Mutating a nanobody against an Enterobacterales fimbrial protein

The target was a fimbrial protein from Enterobacterales: MSDDDTQKKIYLSGLRFSSIETLGRSDMQPFKLDIMDCSTMALNKTIKITLNTQNIETHNGINYLKTTGESNVLLALTDSRGKELELNTTIDVSTVTESGKGSVNTLLFGVYAQKPFSTRLKTGGFSSTVTFNLDYQ

The starting nanobody, numbered sequentially rather than by an antibody scheme, was: QVQLVESGGGLVQSGDSLRLSCTASGRTFSIALMGWYRQAPGKRRELVADILNNGNTDYADSVKGRFTISRDNTKDTVYLQMNSLKPEDTAVYYCNAVLFGEPPGYWGKGTQVTVSS

Predicted starting complex, target first:
């Protein structure tokens, strides 16, 4: 696996709590993961990802990440078009099209902040952690 | 399809500046991300900087404060302003574009940057 699959920190810039209160959620912020130096044996295989976390809340079929900190916002992880991803299950996200030393396969995702469904929105800092596991088939 | 053409590379002295350009053509309205990677001989290709279509930028630690990425949406062009160049910045610089819903991205042919001490 490449170095980029060990840890990635994503900062939500421009987040406004008044907008979350009024609109119910923030705009989606895209982010990427680079898979470096994919094995030559992986070429043309499906890239599969499992997003593992114990801190979830499900509402209307959408899995949200719970956060820690002063805020109680929920976070939704999405594909590049804004479709919410399933957590704790393996999903297909791409195909390996470049392999060997020096190769880069870029995965594009999104994240947005969601107003809590059953409690009042609290403002302040927040964070959440998800483990990404990659597989190729 | 997207095609990427880089320009602006060259040979310069330590401490000089260069500005790289990358112009995209084709299905450019679908581009979510443009950026620059570099590869020196015998080394891995590494991210230098990228810019999302919302204007958010990311930089490698080794170039923070010296390099600036920007995007001109009217020209489908991304720029890399490289200030205070060092010999360790010597590499082929590759433009990259990633489209919404279309993995993986597209690459240019690269432009050589050489910084002599």
């Amino acid at each position: 696996m490449s170095d980029d699959d060990t840890q990635k920190k994503i900062y939500l810039s421009g987040l406004r709590f008044s907008s979350i209160e009024t609109l119910g959620r923030s705009d989606m912020q895209p982010f990427k993961l680079d898979i470096m130096d994919c094995s030559t044996m992986a070429l043309n295989k499906t890239i599969k990802i499992t997003l593992n976390t114990q801190n979830i809340e499900t509402h209307n079929g959408i899995n949200y990440l719970k956060t820690t900190g002063e805020s109680n916002v929920l976070l939704a992880l999405t594909d590049s078009r804004g479709k919410e991803l399933e957590l704790n299950t393996t999903i297909d996200v791409s195909t390996v099209t470049e392999s060997g030393k020096g190769s880069v396969n870029t995965l594009l995702f999104g994240v947005y902040a969601q107003k809590p469904f059953s409690t009042r929105l609290k403002t302040g800092g927040f964070s959440s952690t998800v483990t990404f596991n990659l597989d190729y088939q | 399809q997207v095609q990427l053409v880089e320009s602006g590379g060259g040979l310069v002295q330590s401490g000089d500046s260069l500005r790289l350009s990358c112009t995209a053509s084709g299905r450019t309205f679908s581009i979510a991300l443009m950026g620059w990677y570099r590869q020196a001989p015998g080394k891995r290709r590494e991210l230098v900087a990228d810019i999302l279509n919302n204007g958010n930028t990311d930089y490698a630690d080794s170039v923070k404060g010296r390099f600036t990425i920007s995007r001109d949406n009217t020209k489908d062009t991304v720029y890399l302003q490289m200030n205070s160049l060092k010999p360790e910045d010597t590499a082929v610089y590759y433009c990259n574009a990633v489209l919404f819903g279309e993995p993986p991205g597209y690459w240019g042919k690269g432009t050589q940057v050489t910084v002599s001490s």

All structures were computed rather than measured, so read every effect on binding as a prediction.

1. In this model, mutating the binder's Leu33 to Arg appeared to leave it far worse at binding the target. Leu33, in CDR1, had rested against target Lys32, whereas the mutant could not be placed reliably on the target. Leucine suits the hydrocarbon stem of a lysine, and arginine probably spoiled that match while bringing like charges together. The starting design remained the current lead.

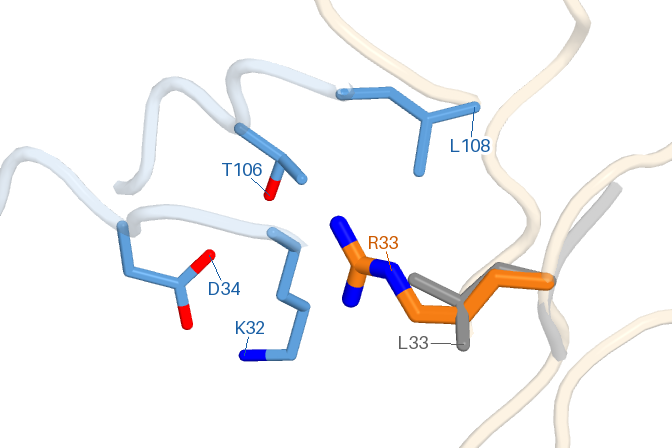
Leu33 to Arg is overlaid on the earlier pose, with the old side chain gray, the new one orange, and target Lys32, Asp34, Thr106 and Leu108 blue. These views use one predicted model apiece and draw its polar contacts as dashes; some don't hold up in repeat predictions, and the text doesn't count them.

2. For the Asp50 to Glu mutant, the predicted affinity held about steady. Asp50, in CDR2, formed a salt bridge with target Lys32, and glutamate formed the same bridge. The site seemed to accept an extra methylene when the negative charge was preserved, but the current lead was kept.

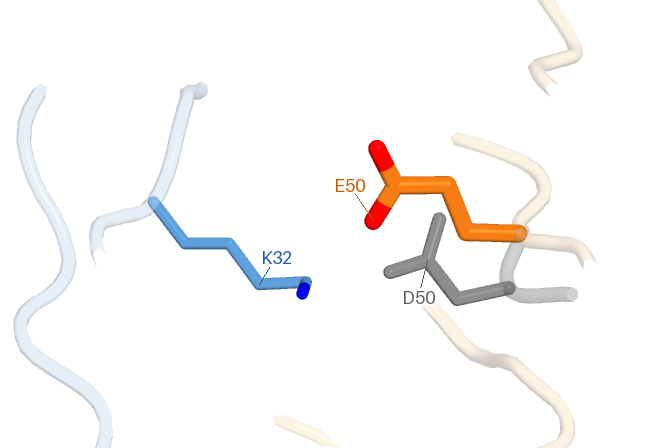
Asp50 to Glu is shown with target Lys32.

3. The modeled interaction between the target and the Met34 to Gly mutant was essentially unaffected. Neither residue at this CDR1 position made a lasting target contact, which may explain why losing a whole side chain mattered so little. Binder Trp107 gained a contact with target Glu98 without evident benefit, and the mutation was not retained.

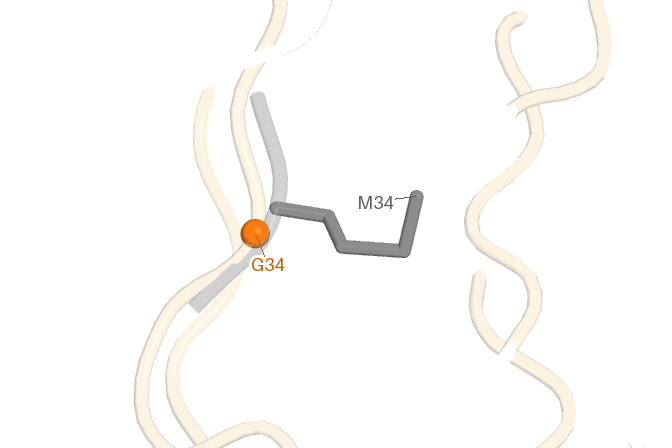
Met34 to Gly is shown, with no target residue near enough to draw.

4. The Val98 to Tyr mutation compromised predicted affinity for the target. Val98, in CDR3, had sat against Thr106 and Leu108 on a target strand, and with tyrosine the binding arrangement became uncertain. A rigid ring with a polar tip was probably a poor fit for the space that a compact aliphatic group had filled. Valine stayed.

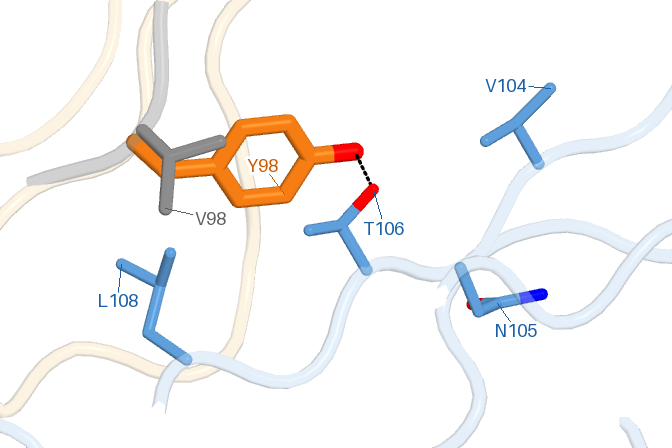
Val98 to Tyr is shown with target Val104, Asn105, Thr106 and Leu108.

5. Given both Asp50 to Asn and Gly101 to Ile, the binder was expected to bind the target worse. In the current lead, Asp50 paired with target Lys32, and the backbone of Gly101, in CDR3, hydrogen bonded to target Ser80. The mutant yielded no dependable complex and was dropped. Asparagine removed a charge and isoleucine restricted a flexible backbone, so either mutation, or both, could have been responsible.

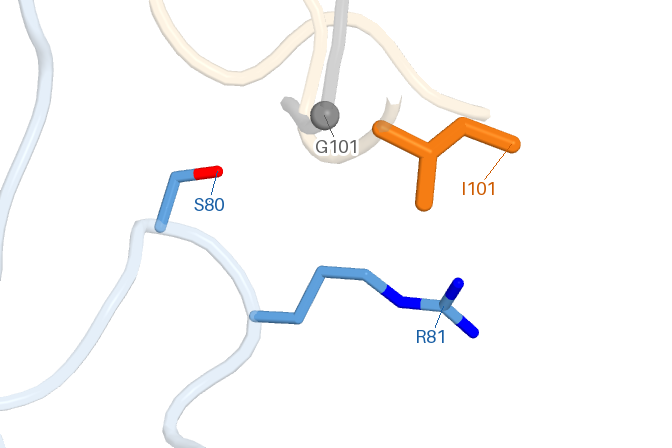
Gly101 to Ile is shown with target Ser80 and Arg81.

6. Relative to the current lead, Asn54 to Thr with Asn56 to Ile seemed to leave modeled complex formation unaffected. In CDR2, Asn54 had grazed target Gln29 and Pro30, while threonine made no consistent contact. Position 56 exchanged a hydrogen bond to target Ser13 for packing against Gln29, and binder Pro104 shifted from target Thr97 to Asn105. Neither asparagine appeared essential, but the pair was not adopted.

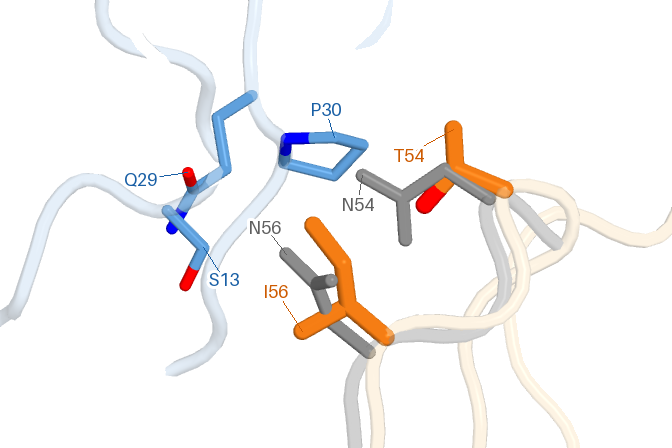
Asn54 to Thr and Asn56 to Ile are shown with target Ser13, Gln29 and Pro30.

7. In this model, Ala32 to Arg appeared to make the nanobody much worse at binding the target. The small CDR1 alanine had only brushed target Leu108, yet its replacement left no trustworthy binding geometry. A light contact need not mean spare room: a long, charged side chain may have been hard to accommodate beside that leucine. Alanine was kept.

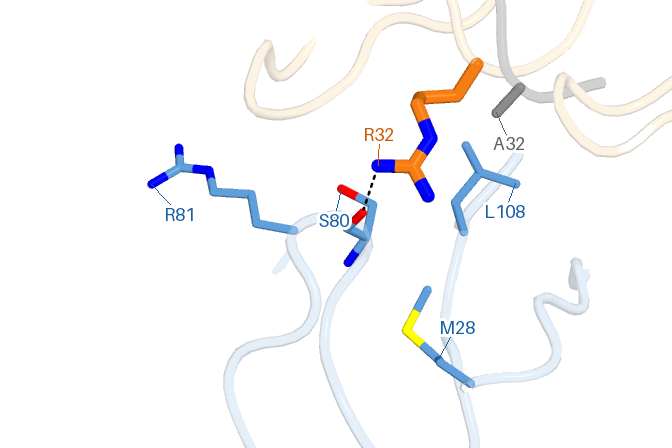
Ala32 to Arg is shown with target Met28, Ser80, Arg81 and Leu108.

8. For the Asp50 to Arg mutant, the computed affinity declined sharply. The acidic partner of target Lys32 became a larger, positive residue, and the binder's position could no longer be assigned with confidence. Set beside the tolerated glutamate, this suggested that position 50 needed to complement the lysine's charge. The current lead stood.

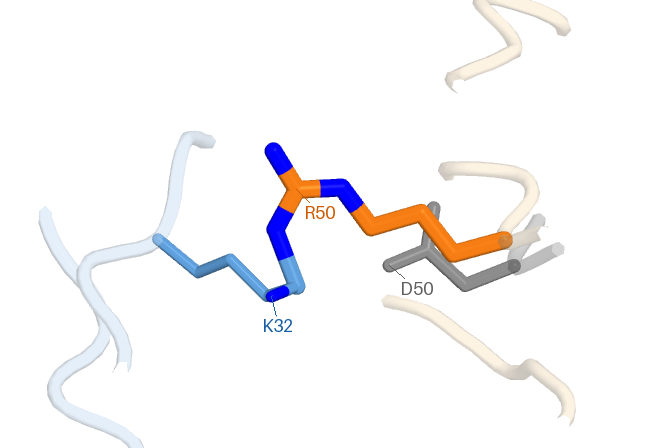
Asp50 to Arg is shown with target Lys32.

9. The predicted interaction between the target and the mutant carrying Leu33 to Asp and Asn54 to Ser suffered badly. Leu33 had lain against target Lys32 and Asn54 had skimmed Gln29 and Pro30, but the mutant gave no reliable contacts to compare. An acid near a lysine might look attractive, yet burying it costs hydration and sacrifices nonpolar packing. That was a plausible cause, although the serine's share was not isolated. Both were discarded.

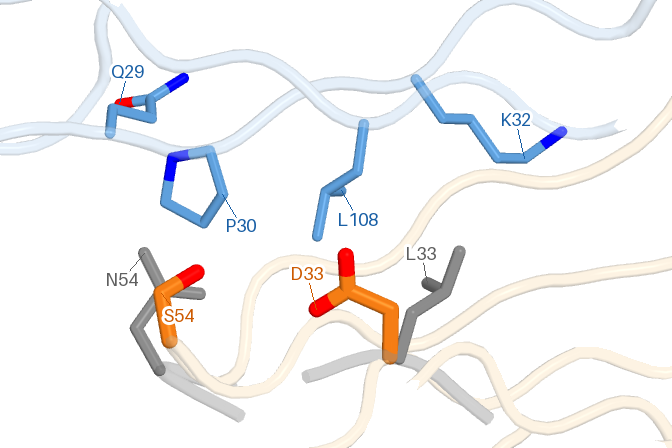
Leu33 to Asp and Asn54 to Ser are overlaid on the earlier pose, with target Gln29, Pro30, Lys32 and Leu108.

10. Together, the Leu33 to Lys and Pro103 to Tyr mutations severely compromised predicted affinity. Lysine replaced the nonpolar neighbor of target Lys32, and tyrosine replaced a CDR3 proline that had lightly touched target Ser94. No convincing complex emerged, and neither was kept. Every mutant with a charge at position 33 had now fared poorly, although here losing the proline could also have altered the loop.

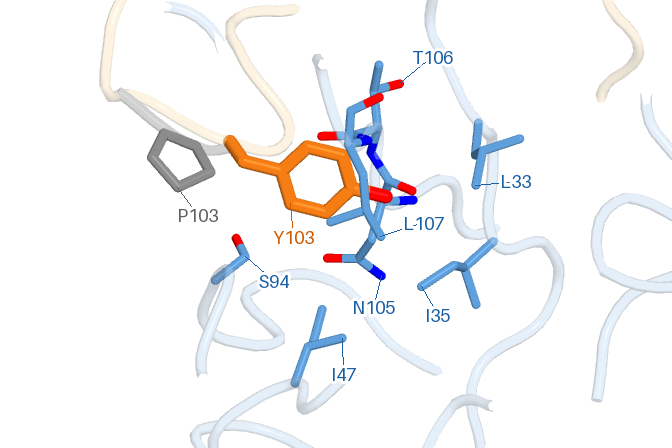
Pro103 to Tyr is overlaid on the earlier pose, with target residues including Ser94, Asn105, Thr106 and Leu107.

11. Given Phe100 to Trp, the binder was expected to bind the target far better. The CDR3 phenylalanine had made only glancing contact with target Ser80, Arg81 and Leu108. Tryptophan settled against Met28, Pro30, Ser80, Leu108, Phe109 and Gly110, suggesting that its larger ring system filled a mostly nonpolar patch that phenylalanine had hardly reached. Binder Ala32 also gained contact with target Pro30, and binder Arg45 with target Val104, while Gly101 now hydrogen bonded to target Ser80 backbone to backbone. This mutant became the current lead.

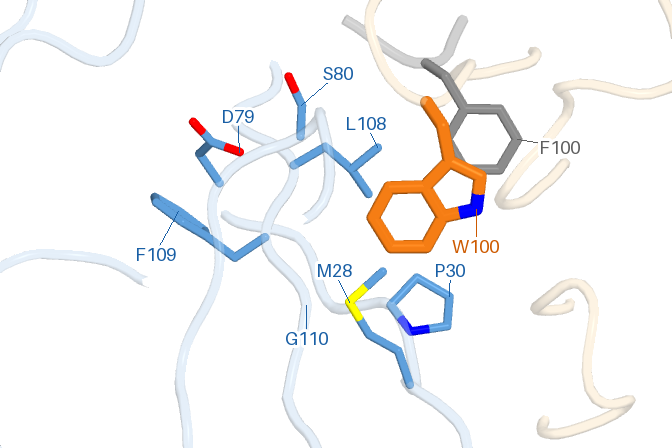
Phe100 to Trp is shown with target Met28, Pro30, Asp79, Ser80, Leu108, Phe109 and Gly110.

12. Relative to the current lead, Leu33 to Ile seemed to favor complex formation in the model. Leucine had packed only against target Lys32, whereas isoleucine also reached Pro30, Phe31 and Leu108. Elsewhere, binder Arg44 picked up target Met36. Because the two isomers share their size and nonpolar character, the gain probably came from shape, with branching nearer the backbone suiting this surface. Ile33 was carried forward with Trp100.

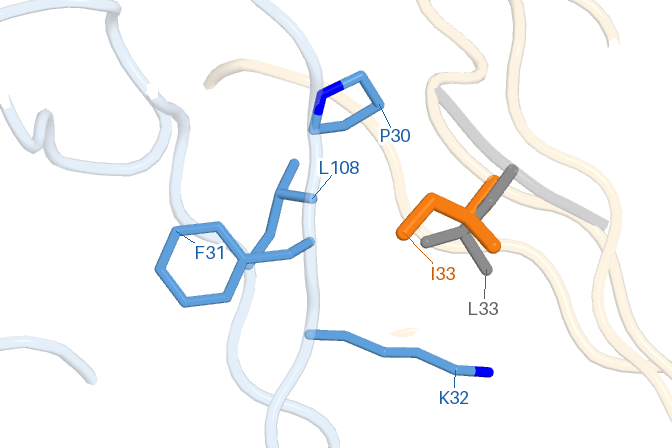
Leu33 to Ile is shown with target Pro30, Phe31, Lys32 and Leu108.

13. In this model, Ala32 to Met appeared to leave the binder worse at binding the target. Alanine had nestled against target Pro30 and Leu108, but methionine held no stable contact. Binder Ile33 lost target Pro30 and Phe31, and Arg44 lost target Met36. New contacts, including a hydrogen bond from Trp100 to the backbone of target Ser80, did not compensate. With arginine also unfavorable here, size seemed the likely problem, and alanine stayed.

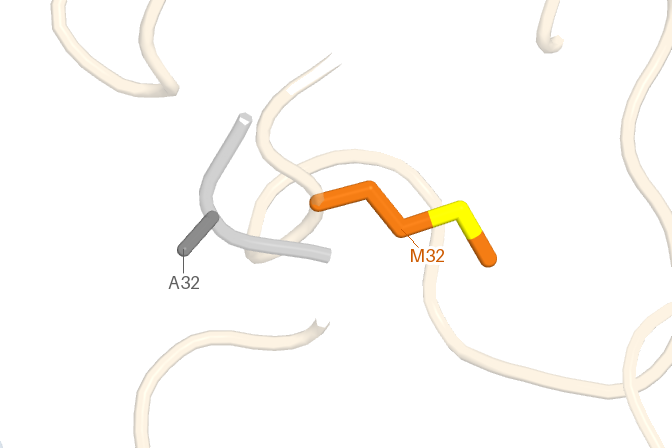
Ala32 to Met is shown with the earlier binder overlaid on the new pose and no target residue near enough to draw.

14. For the mutant combining Asn56 to Gln and Val98 to Leu, the predicted affinity improved. Asn56 had by now been hydrogen bonding to target Gln29; glutamine instead bonded to Ser13 and to the backbones of Tyr11 and Ser13. Leu98 kept valine's contacts with target Thr106 and Leu108 and added Lys32, perhaps offering extra reach without tyrosine's bulk. Binder Arg45 gained a salt bridge to target Glu98, and binder Leu47 met target Lys32. Both mutations entered the current lead, though neither could be credited alone.

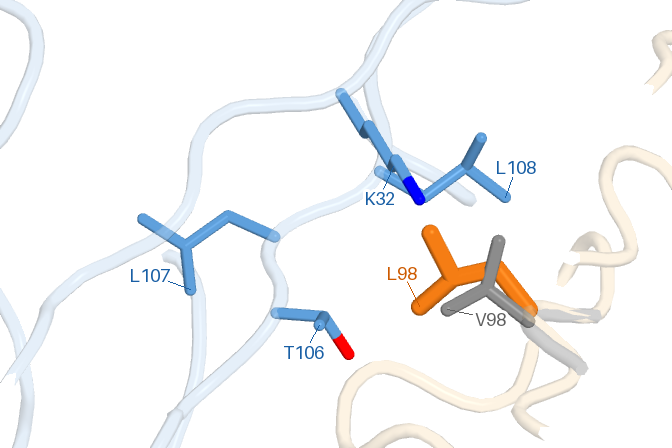
Val98 to Leu is shown with target Lys32, Thr106, Leu107 and Leu108.

15. The computed interaction between the target and the Gln56 to Tyr mutant was largely unaffected. Tyrosine gave up the hydrogen bonds to target Tyr11 and Ser13 and simply leaned on Ser13. Either packing made up the difference or those bonds contributed little, as often happens where water competes for them. Gln56 was retained.

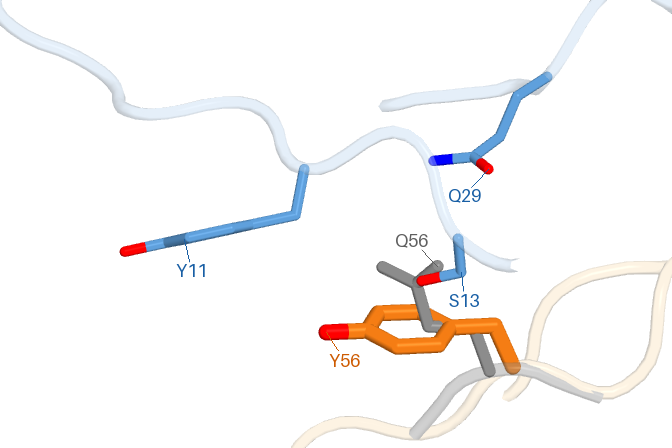
Gln56 to Tyr is shown with target Tyr11, Ser13 and Gln29.

16. The Gly105 to Trp mutation compromised modeled affinity for the target. This CDR3 glycine had scarcely reached target Thr106, while tryptophan pressed against both Asn105 and Thr106. However, the salt bridge from binder Arg45 to target Glu98 disappeared, as did the contacts of binder Pro103 and Pro104 with target Ser94 and Thr97. The bulky ring may have displaced the loop, costing more than it added. Glycine was kept.

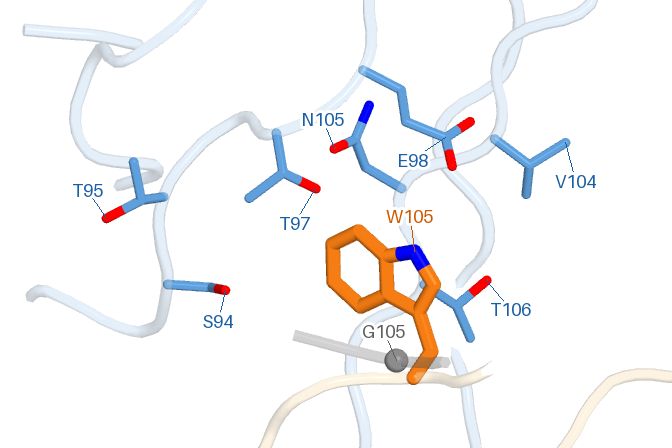
Gly105 to Trp is shown with target residues including Ser94, Thr97, Glu98, Asn105 and Thr106.

The best design overall was mutant 14, which carried Leu33 to Ile, Asn56 to Gln, Val98 to Leu and Phe100 to Trp. It had a confidently modeled interface and was predicted to bind far better than the starting nanobody.

Its sequence was: QVQLVESGGGLVQSGDSLRLSCTASGRTFSIAIMGWYRQAPGKRRELVADILNNGQTDYADSVKGRFTISRDNTKDTVYLQMNSLKPEDTAVYYCNALLWGEPPGYWGKGTQVTVSS

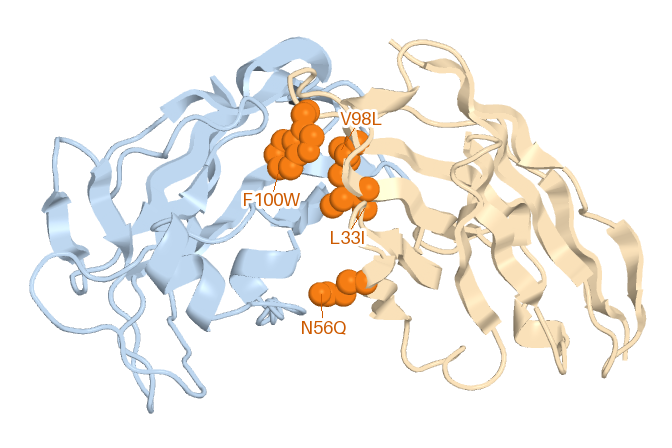
The whole final complex is shown with the target pale blue, the binder pale orange, and side chains that differ from the start as orange spheres.

The predictions favored a binder that covered the target surface around Pro30, Lys32 and Leu108 with closely fitting nonpolar side chains. Tryptophan at binder position 100 gave the largest gain, and isoleucine at 33 added to it. Position 32 did best as a small alanine, and position 98 suited an aliphatic residue, with leucine present in the best design.

Around this core, the models favored an acid, Asp or Glu, at binder position 50 to pair with target Lys32. Position 56 was permissive, accepting amide, aliphatic and aromatic side chains. The framework also supplied contacts that no mutation tested: Tyr37 hydrogen bonded to target Lys32 and Asp34, and Arg44 and Arg45 formed salt bridges with target Asp37 and Glu98, respectively.

On the binder, the predictions disfavored a positive charge at 33 or 50, long side chains at 32, tyrosine at 98 and tryptophan at 105. An acid at 33, and replacing Gly101 or Pro103, also looked risky, although those mutations were seen only in pairs. Added bulk was favored where it appeared to fill available space while preserving the neighboring contacts.